Side-chain preferences of a nanobody designed against an ArsC family transcriptional regulator

A phenylalanine at the very end of the target sequence was the most distinctive residue of the site, a large aromatic side chain around which the starting nanobody gathered both loop and framework residues. The target was an ArsC family transcriptional regulator, or possibly one domain of it.

Target sequence: MRDIKRENPTEEELQAWHKKSGLPLKCFFNTSGQQYKELNLSKKLPSMSEDEQFALLASSGMLVRRPILTGEDFVLVGF

Starting nanobody (VHH): QVQLQESGGGLVQAGGSLRLSCAASGRTISNDLMGWFRQAPGKEREFVAAVNGSGDRTYYADSVKGRFTISRDNAKNTVFLQMNSLKPEDTAVYYCAGITIDLSDDSDDIDSYWGKGTQVTVSS

Predicted structure:
Amino acid sequence: MRDIKRENPTEEELQAWHKKSGLPLKCFFNTSGQQYKELNLSKKLPSMSEDEQFALLASSGMLVRRPILTGEDFVLVGF
Amino acid sequence: QVQLQESGGGLVQAGGSLRLSCAASGRTISNDLMGWFRQAPGKEREFVAAVNGSGDRTYYADSVKGRFTISRDNAKNTVFLQMNSLKPEDTAVYYCAGITIDLSDDSDDIDSYWGKGTQVTVSS
Repeated sequence: MRDIKRENPTEEELQAWHKKSGLPLKCFFNTSGQQYKELNLSKKLPSMSEDEQFALLASSGMLVRRPILTGEDFVLVGF
Repeated sequence: QVQLQESGGGLVQAGGSLRLSCAASGRTISNDLMGWFRQAPGKEREFVAAVNGSGDRTYYADSVKGRFTISRDNAKNTVFLQMNSLKPEDTAVYYCAGITIDLSDDSDDIDSYWGKGTQVTVSS
């Protein structure tokens, strides 16, 4: 088990983590973060496709909720 | 605000068992993802186990699979960690922690909260 460090995740990593986690994609966003609020994402996310959301998360590590805990068969977010 | 009180720690010989309890107060935790973490001196805190709100999904670190069992009793607002086949490397302070996830349109926060910890010491 390892906690992913502060390196910004790729779209491919985020897609894999989301699938393995079984969590709604919104759970991967740092919703209390300044960038999330400045971009008004609480109103924009419902109209965005999942592919657009993955690209947005990969574009800025400040948008990604941390920590992300990964195991062989699970992903947990936000402890 | 949720307050977590861990108990059940102590000194045990290698190969022995302990059962940790984590009693929550302040509000019900039946919808929260709950877990156990541990920290040995000079090491980073590490994940041990977690259980979802209904108790039907559990998650374990590889180092404890098959030896530890997490469970919850929502009627008692309490989480447990059954630790069997204990090894000296399991020696650590064990912390209970929880996550509240609110996915409603008007609140999108994940809040985490932590207990104060209970010492487990496994002698050889």

Numbering runs sequentially along each chain, not by an antibody scheme. That phenylalanine, Phe79, formed a largely nonpolar surface with target Leu69, Phe74, Leu76 and Gly78. The binder's third complementarity-determining region (CDR3) also reached a more polar area around target Lys26, Thr31 and Arg65. In each round, a script applied one or more mutations to the binder that was then the running best. All structures and outcomes were computed predictions, with no affinity measurements to support them.

(1) The combination of p.Met34Val and p.Gly35Val in CDR1 with p.Gly98Leu and p.Asp108Leu in CDR3 ranked far lower than the start. The first three positions had only grazed target Phe79, whereas Asp108 had formed a salt bridge with target Lys26 and a backbone hydrogen bond to Thr31. The variant could not be placed reliably. Crowding near Phe79 or loss of the charge pair might have been responsible, but the effects were inseparable.

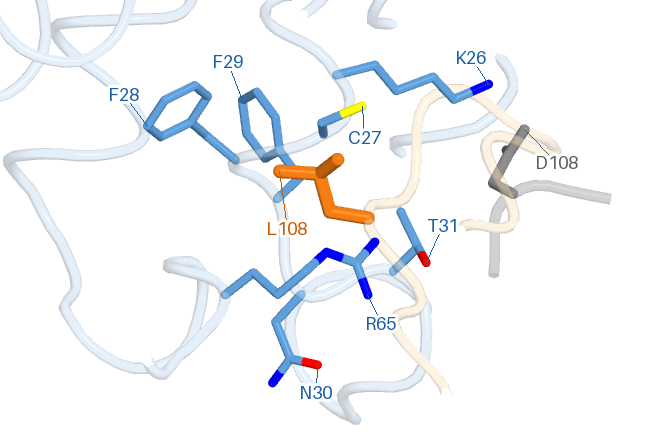
The p.Asp108Leu mutation overlaid on the earlier pose, with the old side chain gray, the new one orange, and target residues including Lys26 and Thr31 blue. In every panel, a dashed line is a polar contact in that particular model; some don't hold up in repeat predictions, and the text doesn't count them.

(2) The CDR3 mutation p.Ser112Leu was strongly disfavored by the calculation. Serine had rested against target Phe79, and with leucine no dependable complex emerged. Although leucine often suits an aromatic neighbor, there was probably too little room for it here.

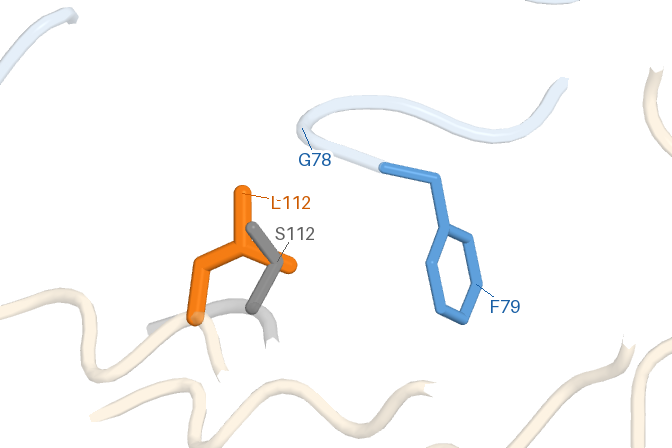
Binder p.Ser112Leu beside target Gly78 and Phe79.

(3) Together, p.Leu33Ile in CDR1 and p.Ile99Val, p.Ile101Val and p.Ile110Ser in CDR3 ranked higher and became the running best. Ile33 kept target Phe79 and added Leu76, while Val99 stayed against target Gly78 and Phe79, and Val101 against Cys27. Ser110 gave up the isoleucine's contacts with target Cys27 and Arg65.

The pose shifted, bringing backbone hydrogen bonds from binder Thr100 to target Arg65 and from binder Leu103 to target Lys26. Binder Asp105 replaced Asp108 in the salt bridge with that lysine. Smaller side chains may have let CDR3 settle closer, although no single mutation could be credited.

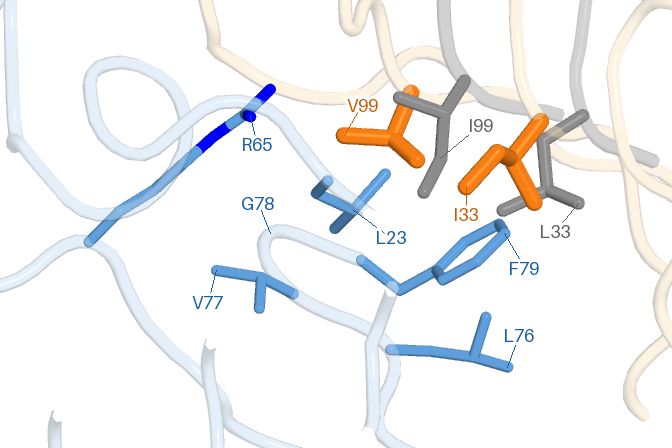
Binder p.Ile99Val and p.Leu33Ile with target residues including Leu76, Gly78 and Phe79.

(4) A variant carrying p.Gly35Ser in CDR1, p.Arg57Leu and p.Tyr59Asp in CDR2, and p.Asp111Asn in CDR3 ranked far below the running best. Tyr59 had lain against target Phe74 and Leu76, and Asp111 had formed a salt bridge with target Arg65. Gly35 had only brushed target Phe79, as Arg57 had target Lys20 and Ser21. No convincing pose remained. Putting a carboxylate against a nonpolar strand was one plausible cause among several.

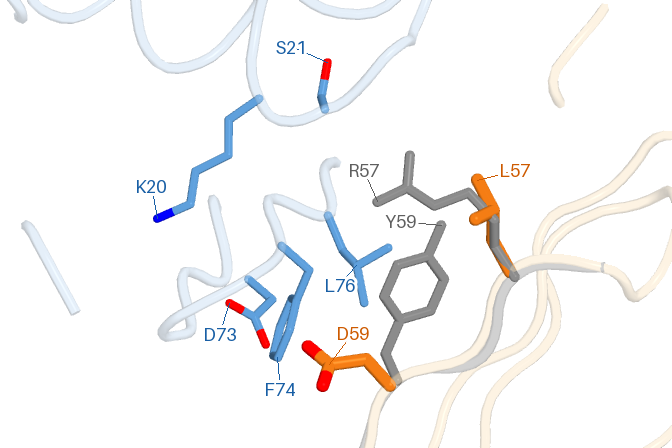
Binder p.Tyr59Asp and p.Arg57Leu overlaid on the earlier pose, near target Lys20, Ser21, Phe74 and Leu76.

(5) With p.Asp111Trp in CDR3, the design ranked far lower. The aspartate had leaned on target Arg65 and paired with its charge, whereas the tryptophan variant had no reliable placement. Charge and size changed together, but the bulky indole may simply have been too large for this position.

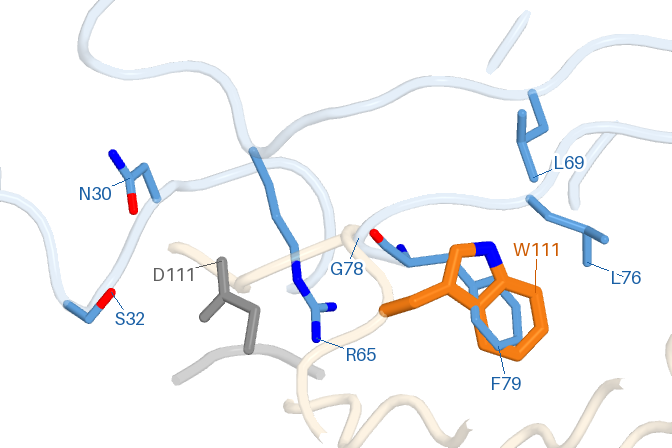
Binder p.Asp111Trp overlaid on the earlier pose, among target Asn30, Ser32, Arg65 and Phe79.

(6) The CDR3 reversion p.Val101Ile left the ranking essentially unchanged, and valine was retained. Both side chains contacted target Cys27, suggesting that either branched, nonpolar residue was adequate.

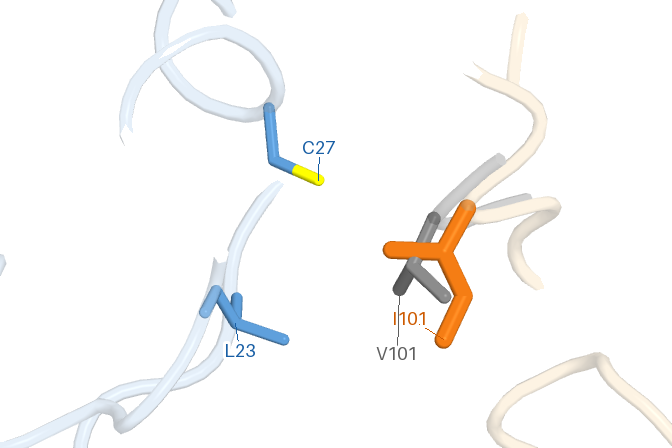
Binder p.Val101Ile beside target Leu23 and Cys27.

(7) On its own, p.Asp111Asn ranked about level with the running best and was not adopted. The salt bridge to target Arg65 gave way to a faint contact with target Ser32. The charge therefore seemed dispensable, which pointed toward bulk in round 5 and showed that this mutation alone did not reproduce the fall in round 4.

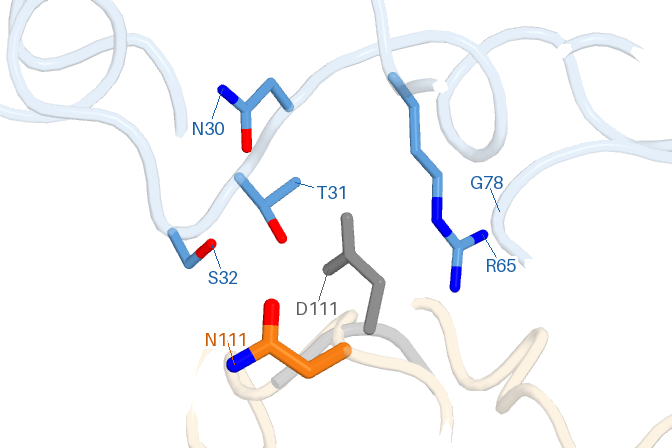
Binder p.Asp111Asn with target residues including Ser32 and Arg65.

(8) The CDR1 mutation p.Gly35Leu was heavily disfavored. Glycine had made only marginal contact with target Phe79, yet the leucine variant yielded no trustworthy pose. The absence of a side chain may have left space for the target's ring or preserved the binder's local structure.

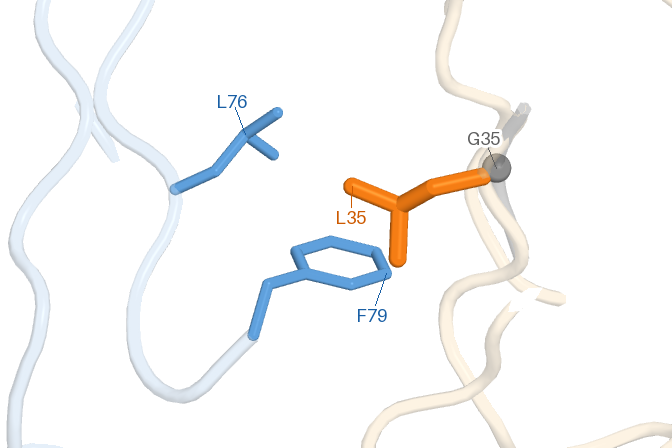
Binder p.Gly35Leu overlaid on the earlier pose, beside target Leu76 and Phe79.

(9) Introducing p.Ser112Gly into CDR3 produced a higher-ranking design, which became the running best. Serine's contact with target Phe79 was replaced by a hydrogen bond between the backbones of Gly112 and target Gly78. Nearby, binder Ser110 gained hydrogen bonds to target Asn30 and Ser32, while binder Asp111 lost its packing and salt bridge with Arg65. Taken with round 2, this suggested that removing the side chain let the two main chains approach.

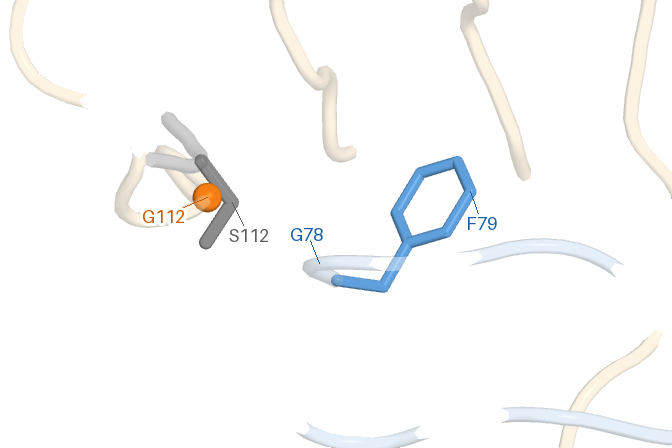
Binder p.Ser112Gly beside target Gly78 and Phe79.

(10) The CDR3 mutation p.Ser110Trp ranked lower. Serine had by now been hydrogen bonding with target Asn30, Ser32 and the backbone of Thr31, as well as resting against Arg65. Tryptophan kept only the backbone hydrogen bond to Arg65. A new salt bridge between binder Asp108 and target Lys37 apparently did not compensate for losing a small hydroxyl group suited to this polar loop.

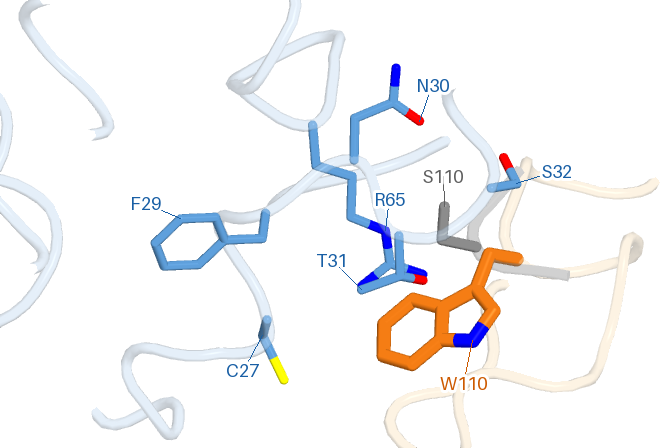
Binder p.Ser110Trp with target residues including Asn30, Thr31, Ser32 and Arg65.

(11) In CDR1, p.Gly35Asn ranked far lower than the running best. Where glycine had skimmed target Phe79, asparagine left the complex without a credible arrangement. Since a polar replacement fared like the nonpolar leucine, size or backbone geometry seemed to matter more than polarity.

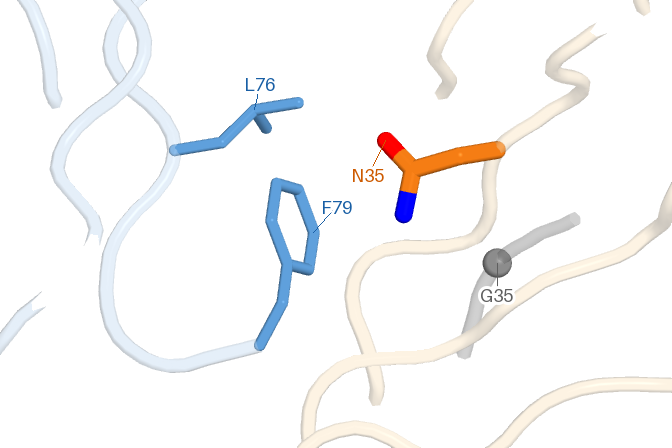
Binder p.Gly35Asn beside target Leu76 and Phe79.

(12) The CDR3 mutation p.Leu103Ile was disfavored by the calculation. The backbone hydrogen bond to target Lys26 survived, but the side chain moved from that lysine to target Cys27, Thr31 and Arg65. Binder Val101 gained contact with target Pro24 and binder Asp105 a hydrogen bond to target Tyr36, while framework Phe47 lost target Leu69. These mixed changes did not clearly explain the result.

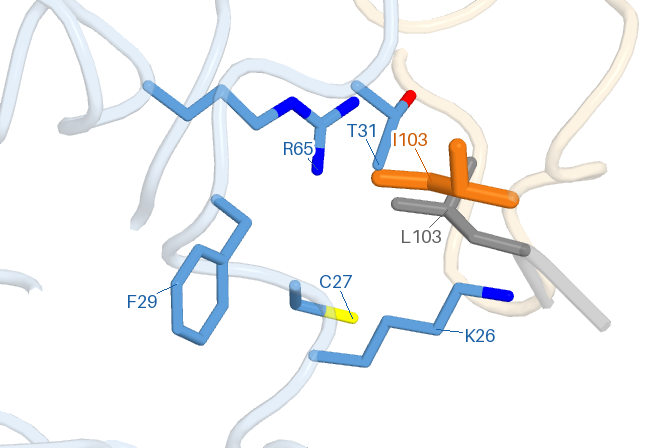
Binder p.Leu103Ile with target residues including Lys26, Cys27, Thr31 and Arg65.

(13) The p.Thr100Val mutation in CDR3 was favored and entered the running best. Valine kept threonine's backbone hydrogen bond to target Arg65, and elsewhere binder Asp62 no longer lay close to the like-charged target Glu72. Exchanging a hydroxyl for a methyl preserved the branched shape and may have adjusted the pose enough to ease that repulsion, although the local contacts offered no explanation.

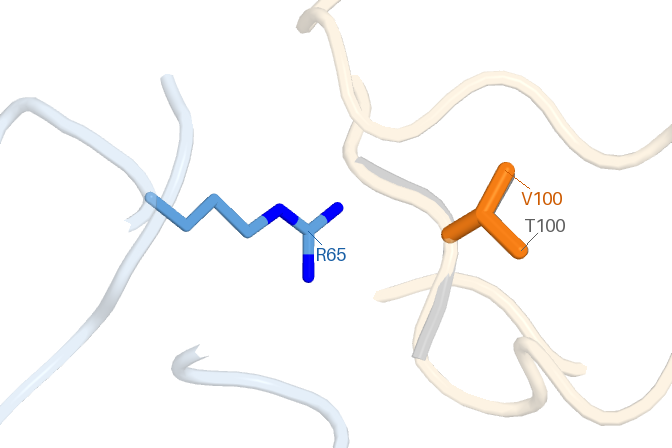
Binder p.Thr100Val beside target Arg65.

(14) In CDR1, p.Met34Val was neither favored nor disfavored, so methionine stayed. A glancing contact with target Phe79 disappeared, and binder Arg57 gained a hydrogen bond to the backbone of target Asp73. The mutation thus seemed unlikely to have been the sole cause of the fall in round 1.

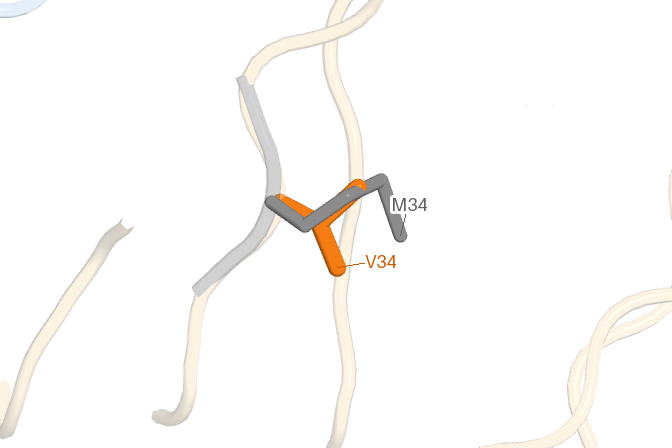
Binder p.Met34Val, with no target residue close enough to be drawn.

(15) The CDR1 mutation p.Asn31Thr ranked about the same and was not carried forward. Neither residue made lasting contact with the target, which probably explained the indifference.

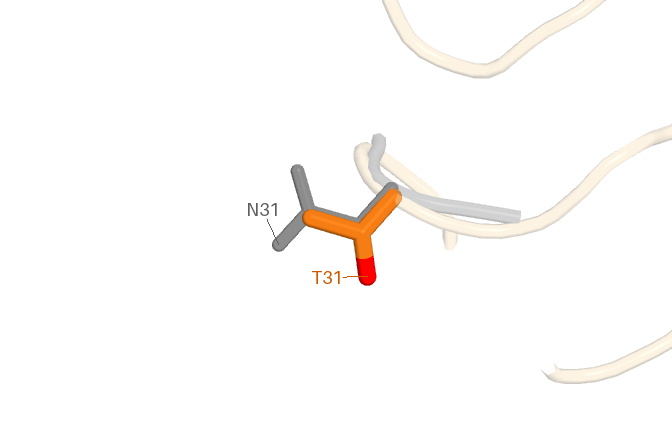
Binder p.Asn31Thr, with no target residue within drawing distance.

(16) Making p.Asp56Ser in CDR2 had no appreciable effect on rank, and the running best stood. Neither side chain engaged the target consistently. The hydrogen bond from binder Arg57 to the backbone of target Asp73 appeared again, still without evident benefit.

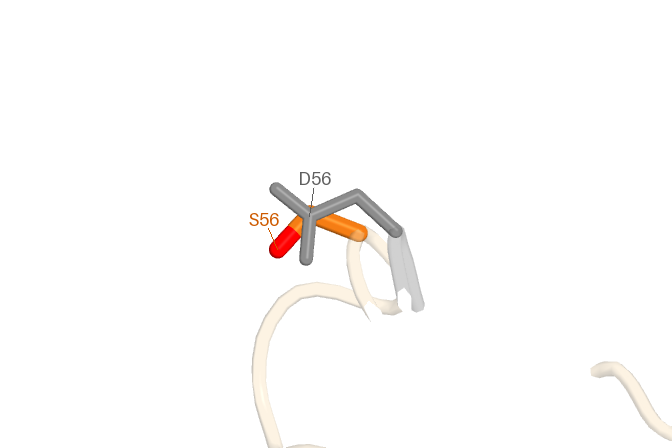
Binder p.Asp56Ser, with no target residue near enough to be shown.

The best design overall was that of round 13, which carried p.Leu33Ile, p.Ile99Val, p.Thr100Val, p.Ile101Val, p.Ile110Ser and p.Ser112Gly. It ranked far higher than the start, and its interface was predicted with confidence.

Final nanobody: QVQLQESGGGLVQAGGSLRLSCAASGRTISNDIMGWFRQAPGKEREFVAAVNGSGDRTYYADSVKGRFTISRDNAKNTVFLQMNSLKPEDTAVYYCAGVVVDLSDDSDDSDGYWGKGTQVTVSS

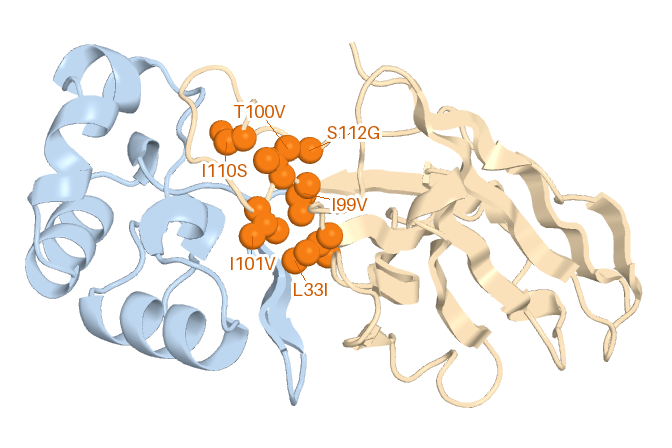
The whole final complex, with the target pale blue, the binder pale orange, and side chains that differ from the start as orange spheres.

The predictions favored a binder that covered the target's terminal segment with nonpolar side chains. Binder Ile33, Phe37, Ala97, Val99 and Trp114 surrounded target Phe79, while the aromatic Phe47 and Tyr59 lay over target Phe74 and Leu76, although none of these positions was varied alone. Beside this cluster, glycine was preferred at binder positions 35 and 112, the latter bonding to the backbone of target Gly78.

On the polar side, the calculation favored a small hydroxyl side chain at binder position 110, facing target Asn30 to Ser32. Valine was preferred at 100 and leucine at 103, their backbones bonding to target Arg65 and Lys26 respectively. Either valine or isoleucine served at 101 against target Cys27, and the charge at 111 appeared optional. The changes predicted to be worth avoiding were a side chain at 35, added bulk at 110, 111 or 112, and isoleucine at 103.